The target is a MutT-family Nudix hydrolase (mutator protein) from Cytophaga, or possibly one domain of it.

Target sequence: MVKLFEMKRKSKILFVQKITSQEYRVLLGRRVSNNESFWWIPGGSVEPGETDFEAGIRELDEELFLTAAYSSAIHAYELKNEVPPFIEYESAQAKNIIFMISMIQANDIPLPAIKDEFEELAWFNIDALPANMSKEFAYIQHQLGASVREL

Starting binder sequence: HRRRSRRLATLTANGRELEVELEALAGAGKVLRLARRYHRMREEGIPEEEVEKVRRRIDEVLDKNRPRFIEIVRFLREELRESGLPVTAFLLN

This is the structural model for those sequences.
Amino acid sequence: MVKLFEMKRKSKILFVQKITSQEYRVLLGRRVSNNESFWWIPGGSVEPGETDFEAGIRELDEELFLTAAYSSAIHAYELKNEVPPFIEYESAQAKNIIFMISMIQANDIPLPAIKDEFEELAWFNIDALPANMSKEFAYIQHQLGASVREL
Amino acid sequence: HRRRSRRLATLTANGRELEVELEALAGAGKVLRLARRYHRMREEGIPEEEVEKVRRRIDEVLDKNRPRFIEIVRFLREELRESGLPVTAFLLN
């Protein structure tokens, strides 16, 4: 008998800075898992009753101390029950969605302090991402830059 | 420095403005997010013990600044009309 089931869902939020028409930066966090260090996008599993975006917001709140610039960008969407632009992809274990939030202010945006999950945070130019990205980057490596630039 | 005042945002709805502390904005957003989740959990028939956990979380967040969060929700009521009617009815009644 063929079993019908839905894949688990994971939600991520990618903050984007537009520095110039040619230069975009994204906020990544570095994690250590199974003695490997890699950079990826904050997020996690969707819980019962949550939309994808709500799950992404909850994961950010659990992992980071968001400052005013980040909080403002998120809560404008949250108050109006709207979602930012997003990328979807399907990994081996889950259906994934990455919401992309443009920061209103392009300069002097401080990094959030870390609550959990990450060893450090950093902004990276979208054209100069670190070599040790999550293995999941392979699923979107050809789409991420174009999607960020369309914001 | 303690000399820095609270950071403020301006909400606009139906040509009206409300000046809001960023902490209050964040709290109100969390209240609305949790209330929407609560409503969906009930519509979907999720077991009551899990639904109750979310309800308790709503009360906890509200208790931090209930009058202010309710004021913000009332201010946004017309903007929330299509997607938020059950939620605003729940929070305001």
């Amino acid at each position: 008998m063929v079993k019908l089931f839905e894949m688990k869902r994971k939600s991520k939020i990618l903050f984007v800075q537009k520095i110039t028409s040619q230069e975009y930066r994204v906020l990544l966090g570095r994690r250590v898992s199974n003695n490997e260090s890699f950079w990826w996008i904050p997020g996690g599993s969707v819980e019962p009753g949550e939309t994808d975006f709500e799950a992404g917001i909850r994961e950010l709140d659990e992992e980071l101390f968001l400052t005013a610039a980040y909080s403002s960008a998120i809560h404008a969407y949250e108050l109006k029950n709207e979602v930012p632009p997003f990328i979807e992809y399907e990994s081996a274990q889950a259906k994934n969605i990455i919401f992309m939030i443009s920061m209103i202010q392009a300069n002097d945006i401080p990094l959030p302090a870390i609550k959990d999950e990450f060893e450090e945070l950093a902004w990276f130019n979208i054209d100069a991402l670190p070599a040790n990205m999550s293995k999941e980057f392979a699923y979107i490596q050809h789409q991420l830059g174009a999607s960020v630039r369309e914001l | 420095h303690r000399r820095r005042s609270r950071r403020l945002a301006t909400l606009t709805a139906n040509g009206r403005e409300l000046e809001v502390e960023l902490e209050a904005l964040a709290g109100a957003g969390k209240v609305l997010r949790l209330a929407r989740r609560y409503h969906r959990m009930r519509e979907e028939g999720i077991p009551e013990e899990e639904v109750e956990k979310v309800r308790r979380r709503i009360d906890e967040v509200l208790d931090k600044n209930r009058p202010r969060f309710i004021e913000i929700v009332r201010f946004l009521r017309e903007e929330l009309r299509e997607s938020g009617l059950p939620v605003t009815a729940f929070l305001l009644n």

None of these binders has been made or tested, and all structures and binding effects are predictions.

## Candidate 1: L25A, K30R, S83T

In the starting binder, the initial reference, L25 rests against target H75 and L79, K30 forms a salt bridge with target D61, and S83 grazes target N81. On this prediction, L25A, K30R and S83T together would make binding much weaker. A25 makes only a backbone hydrogen bond to H75, and binder L76 also loses L79. R30 keeps the bridge but lies near the like charge of target K115, while T83 has no stable contact. Lost hydrophobic cover and repulsion may both contribute, despite a new bridge from binder R33 to D61.

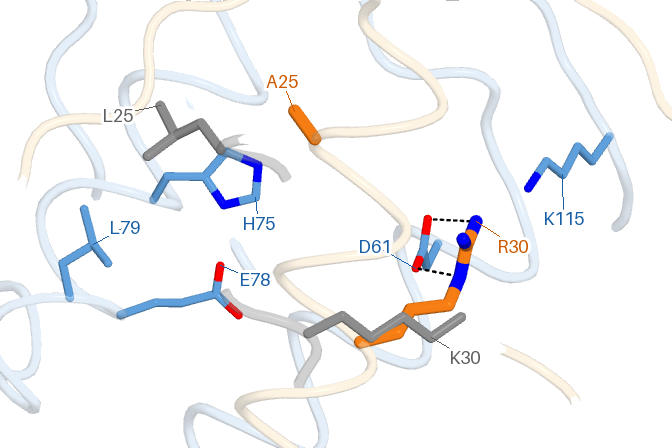
K30R and L25A near target D61, H75, L79 and K115, with old side chains gray, new ones orange and target residues blue. In every panel, a dashed line is a polar contact in that particular model; some don't hold up in repeat predictions, and the text doesn't count them.

## Candidate 2: L80D

Binder L80, in helix 3, lightly contacts target L79. Predicted binding after L80D is much weaker. The aspartate makes no lasting target contact. So small a contact loss hardly explains the result; a charge in place of leucine may disturb the binder's own helix packing.

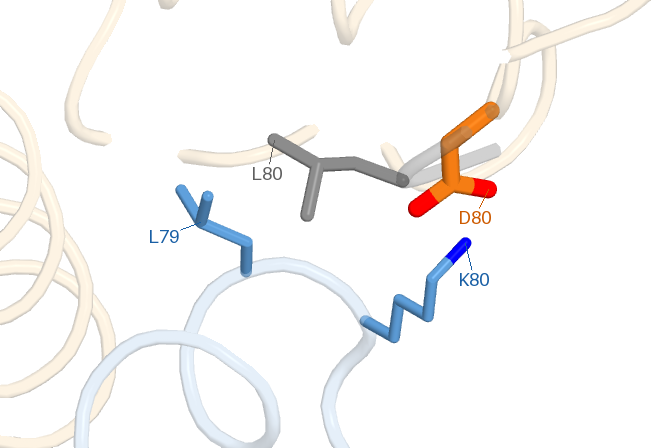
L80D with target L79 and K80.

## Candidate 3: R36V

Binder R36, in helix 1, hydrogen-bonds to the backbone of target E78 and lies against N81. The R36V variant, set against the reference, is predicted to bind much more weakly. It cannot be placed reliably on the target. Valine lacks arginine's reach and is a poorer helix former, and either could matter.

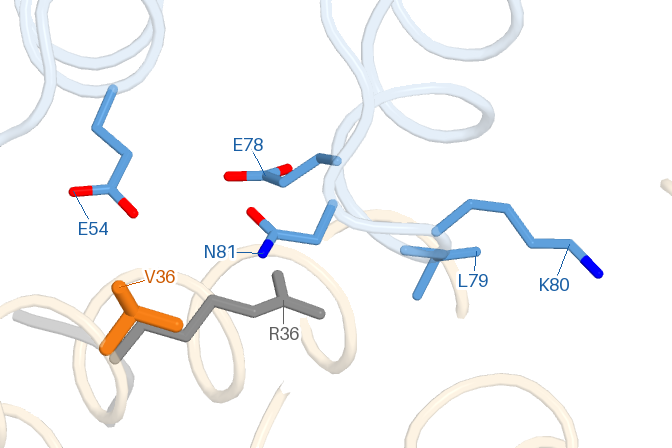
R36V overlaid on the reference pose, with target E78 and N81.

## Candidate 4: S5D, L8F, A26F

Binder A26, in helix 1, contacts target H75, while S5 in a loop and L8 in strand 1 do not engage the target. In the model, S5D, L8F and A26F together strengthen binding. F26 spreads across target A68, S71, S72 and H75, and binder L22 gives up A68. D5 and F8 make no contact, so the ring's broader coverage is the likeliest cause, though it is not isolated here. This candidate becomes the reference.

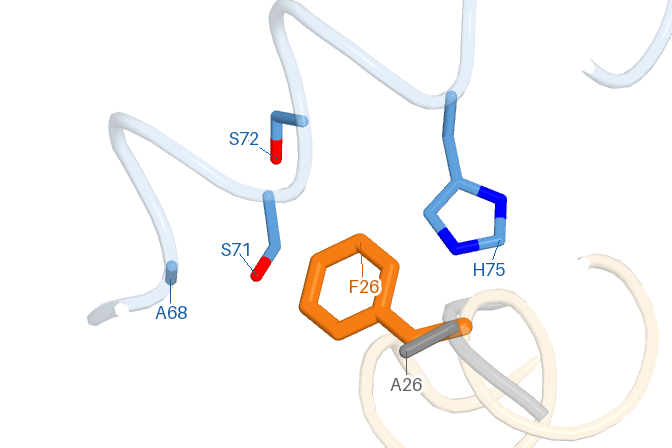
A26F with target A68, S71, S72 and H75.

## Candidate 5: F8R, N14G, F26A

F8R and N14G alter binder residues outside the interface, and F26A removes the ring lying over target A68, S71, S72 and H75. Computed binding after these substitutions is weaker. A26 only brushes S71, binder L22 returns to A68, and R8 and G14 stay off the target. Loss of the ring probably matters, although the other substitutions could affect the fold.

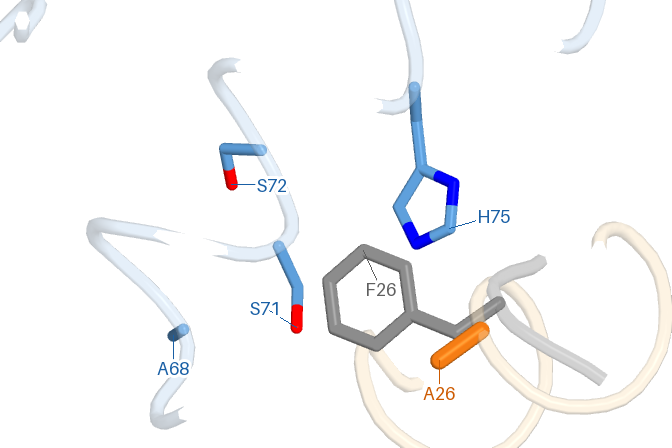
F26A with target A68, S71, S72 and H75.

## Candidate 6: R40K

Binder R40, in helix 1, hydrogen-bonds to the backbone of target G49 and forms a salt bridge with E54. The R40K variant is expected to be a much weaker binder than the reference. No dependable binding arrangement emerges. Because lysine keeps the charge, the site appears to need arginine's longer reach and branched guanidinium group, which can serve both partners at once.

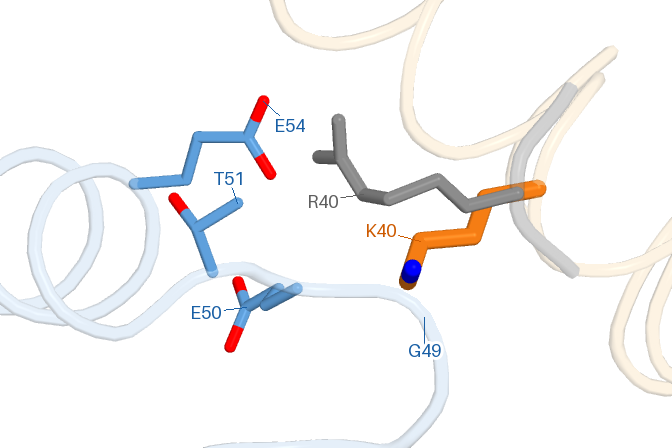
R40K with target G49, E50, T51 and E54.

## Candidate 7: L25F

In the current reference, binder L25 makes only marginal contact with target H75 and L79. On this prediction, L25F would weaken binding. F25 settles against L79, but binder R33 no longer lies against target E78. Binder R57 gains a salt bridge with target E47 while approaching the like-charged target R58. The ring may be too bulky to fit without disturbing its neighbors.

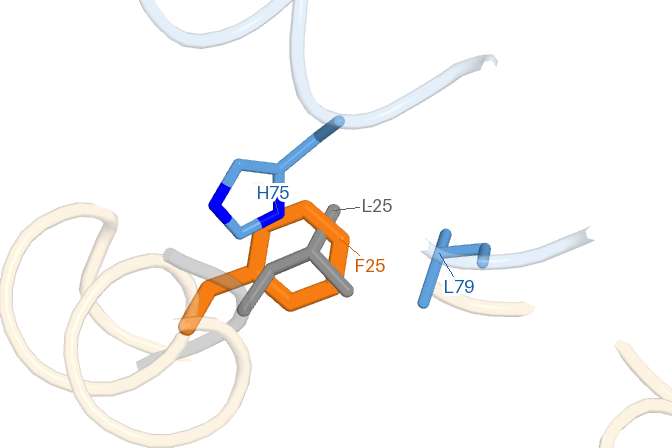
L25F with target H75 and L79.

## Candidate 8: F26L

Binder F26 covers target A68, S71, S72 and H75. Modelled binding after F26L is weaker. Leucine retains only S71; binder L22 regains A68, and binder R36 loses N81. This substitution isolates position 26 and suggests that hydrophobicity alone is insufficient, since a broad, flat ring spans more of the target helix.

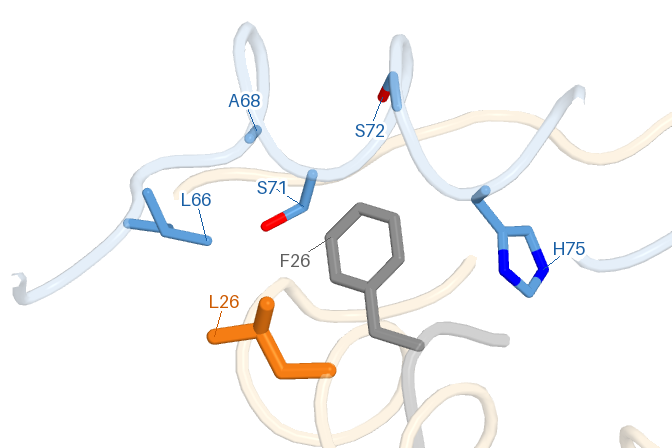
F26L with target A68, S71, S72 and H75.

## Candidate 9: G29M

Binder G29, in helix 1, has no side chain and only skims target H75 and E78. The G29M variant is predicted to bind more strongly than the reference. Methionine nestles against H75, E78 and L79, probably filling empty space while also favoring the helix more than glycine does. Binder R36 loses its E78 and N81 contacts, so these are apparently dispensable here. This candidate becomes the reference.

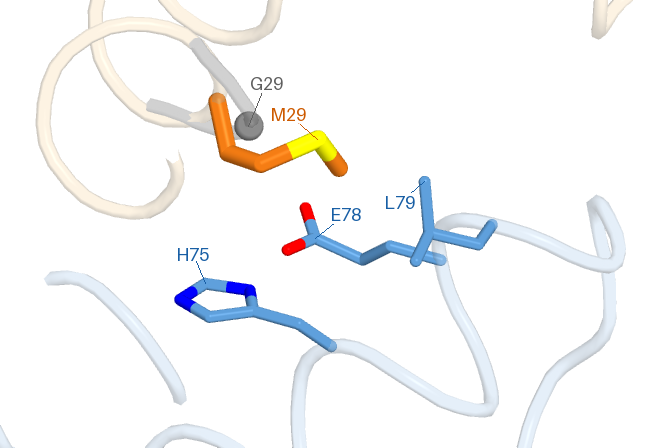
G29M with target H75, E78 and L79.

## Candidate 10: F26M, M29G, D59N

Binder F26 and M29 together cover the target helix from A68 to L79, whereas D59, in helix 2, has no target partner. By this calculation, F26M, M29G and D59N would make binding much weaker. M26 reaches only S71, G29 just brushes E78, and N59 remains uninvolved. Binder L76 picks up L79, but that seems unable to offset the reduced coverage at 26 and 29.

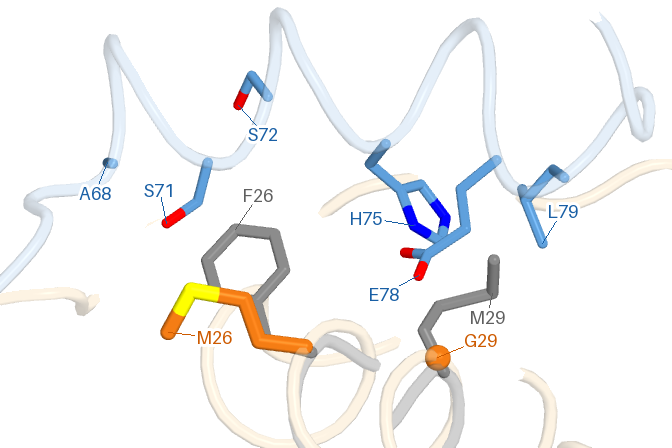
F26M and M29G with target A68, S71, S72, H75, E78 and L79.

## Candidate 11: M29S, R40N, M41Y

Along binder helix 1, M29 contacts target H75, E78 and L79, R40 holds G49 and E54, and M41 rests on P48. Predicted binding after M29S, R40N and M41Y is much weaker. The model finds no reliable placement. Serine is probably too small to replace methionine, and asparagine lacks arginine's reach and charge. The tyrosine's effect cannot be separated from theirs.

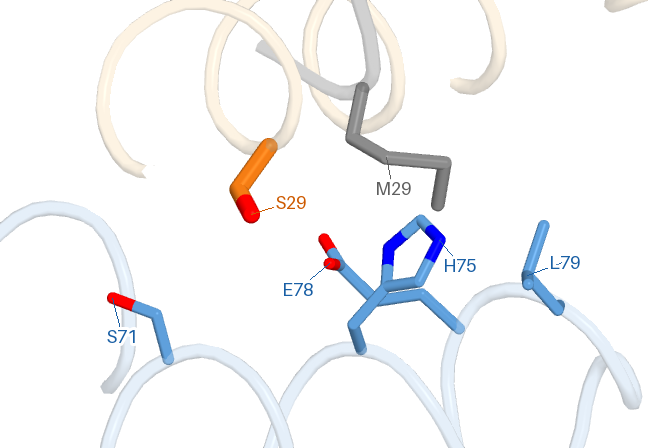
M29S with target H75, E78 and L79.

## Candidate 12: F26R, M41E, L80R

Binder F26 lies over target A68, S71, S72 and H75, M41 against P48, and L80 against L79. The variant with F26R, M41E and L80R is computed to bind much more weakly than the reference. Its position on the target is uncertain. Each substitution puts a charge into a contact between uncharged groups, which is likely costly, but their shares are unknown.

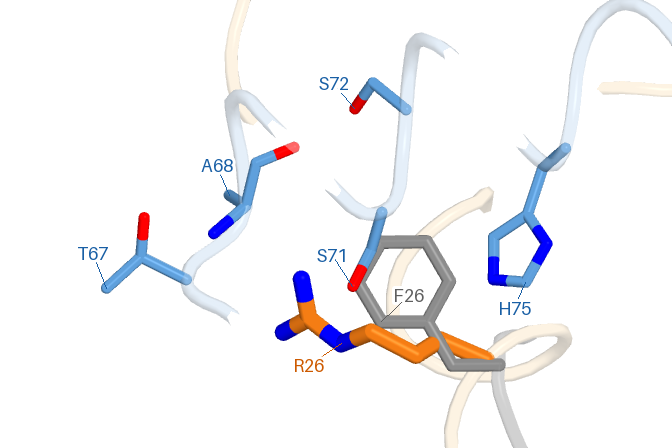
F26R with target A68, S71, S72 and H75.

## Candidate 13: R3D, L22F, L76I

Binder L22, in helix 1, grazes target A68 and S72, and L76, in helix 3, grazes L79. Binder R3 sits in a loop outside the interface. On this prediction, R3D, L22F and L76I would make binding stronger. F22 takes over A68 and S72 from F26, which now reaches target D61 and L66. I76 rests against L79, binder L25 closes on H75, and D3 makes no contact. The paired rings plausibly cover more surface, though no substitution can be credited alone. This candidate becomes the reference.

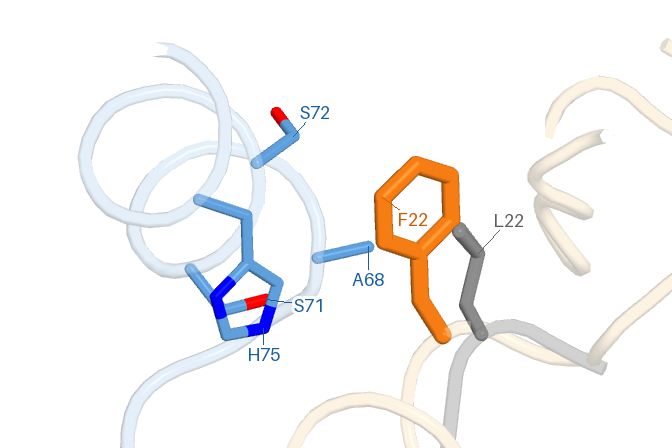
L22F with target A68, S71, S72 and H75.

## Candidate 14: L85Y

Binder L85 lies in a loop and has no persistent target contact. Expected binding after L85Y is much weaker. Tyrosine reaches target N81, but binder F26 loses D61 and L66. A new contact at the edge may come at the expense of a better fit elsewhere.

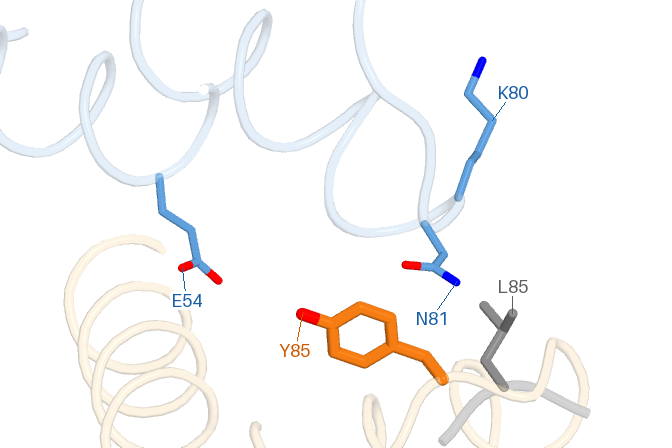
L85Y with target K80 and N81.

## Candidate 15: L25F

Binder L25 now rests against target H75, with F22 and M29 nearby. The L25F variant, compared with this reference, is a weaker binder in the model. F25 keeps H75, but the binder shifts, and F22 loses target S72 while F26 loses L66. As in candidate 7, the extra bulk seems to unsettle neighboring contacts.

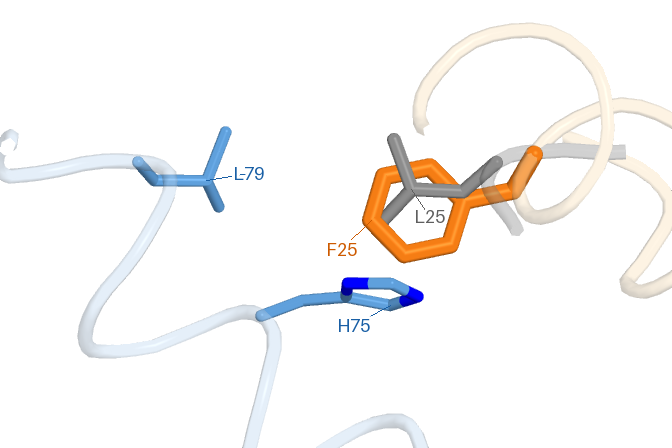
L25F with target H75 and L79.

## Candidate 16: L18R, E21T, R37Q

Binder L18 and E21, in strand 2, are outside the interface. Binder R37, in helix 1, forms salt bridges with target E47 and E50, hydrogen-bonds to the P48 backbone and lies along G49 and E50, near the like charge of R58. In the model, L18R, E21T and R37Q make binding much weaker. Q37 keeps the hydrogen bond and packing but loses the bridges, and R18 and T21 make no contact. The binder shifts, costing F22 its S72 contact and F26 its D61 and L66 contacts. The lost charge is a likely factor, despite a new bridge from binder R57 to E47.

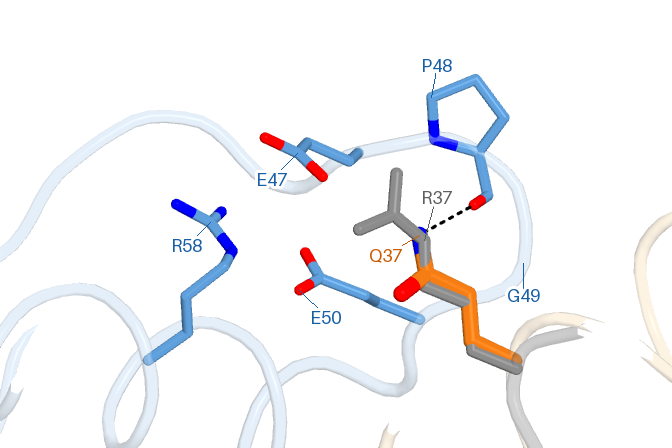
R37Q with target E47, P48, G49, E50 and R58.

## Candidate 17: E21T, L25F, R37Q

Binder E21 has no target partner, L25 contacts target H75, and R37 bridges target E47 and E50. Predicted binding after E21T, L25F and R37Q is much weaker. Q37 again lacks the bridges, and neither T21 nor F25 engages the target. As the binder moves, F22 trades S72 for T67 and S71, binder F8 meets A68, and F26 loses D61 and L66. The drop exceeds that for L25F alone, which points to R37Q, although E21T accompanies it both times.

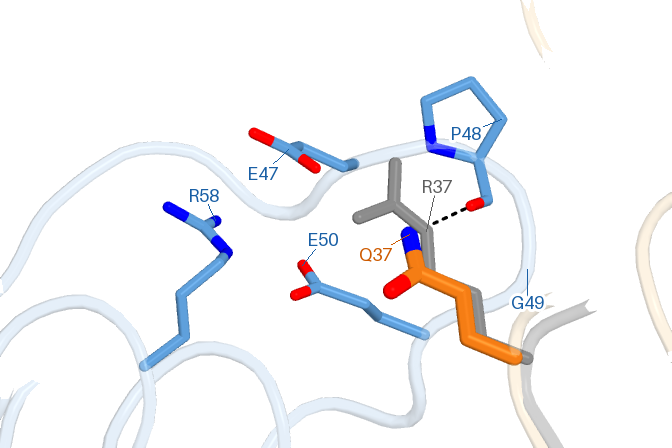
R37Q with target E47, P48, G49, E50 and R58.

## What the predictions favor

The best design is candidate 13, which carries R3D, S5D, L8F, L22F, A26F, G29M and L76I. It is predicted to bind much more strongly than the starting binder, and its interface is modelled with confidence.

Final binder sequence: HRDRDRRFATLTANGRELEVEFEALFGAMKVLRLARRYHRMREEGIPEEEVEKVRRRIDEVLDKNRPRFIEIVRFIREELRESGLPVTAFLLN

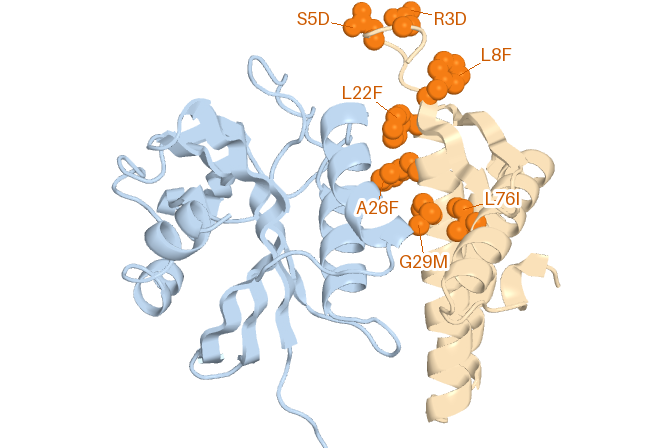
The final complex, with the target pale blue, the binder pale orange and side chains that differ from the start as orange spheres.

The predictions favor a binder helix with a hydrophobic stretch followed by a positively charged one. Along the target surface from L66 to L79, they favor phenylalanine at binder position 26 and methionine at 29, each supported by a single substitution. Leucine is preferred to phenylalanine at 25. F22, over target A68 and S72, and I76, against L79, fit this pattern but are supported only as part of a group.

The charged stretch meets the target's acidic residues. Binder K30 pairs with D61, R33 with E78, R37 with E47 and E50, and R40 with E54, while binder M41 covers P48. Arginine at 40 is strongly preferred even to lysine, and the evidence for a positive charge at 37 is suggestive.

The predictions disfavor smaller side chains at 26 and 29, charges at hydrophobic positions such as 80, valine at 36, and added bulk at 25 or 85, where it appears to displace existing contacts.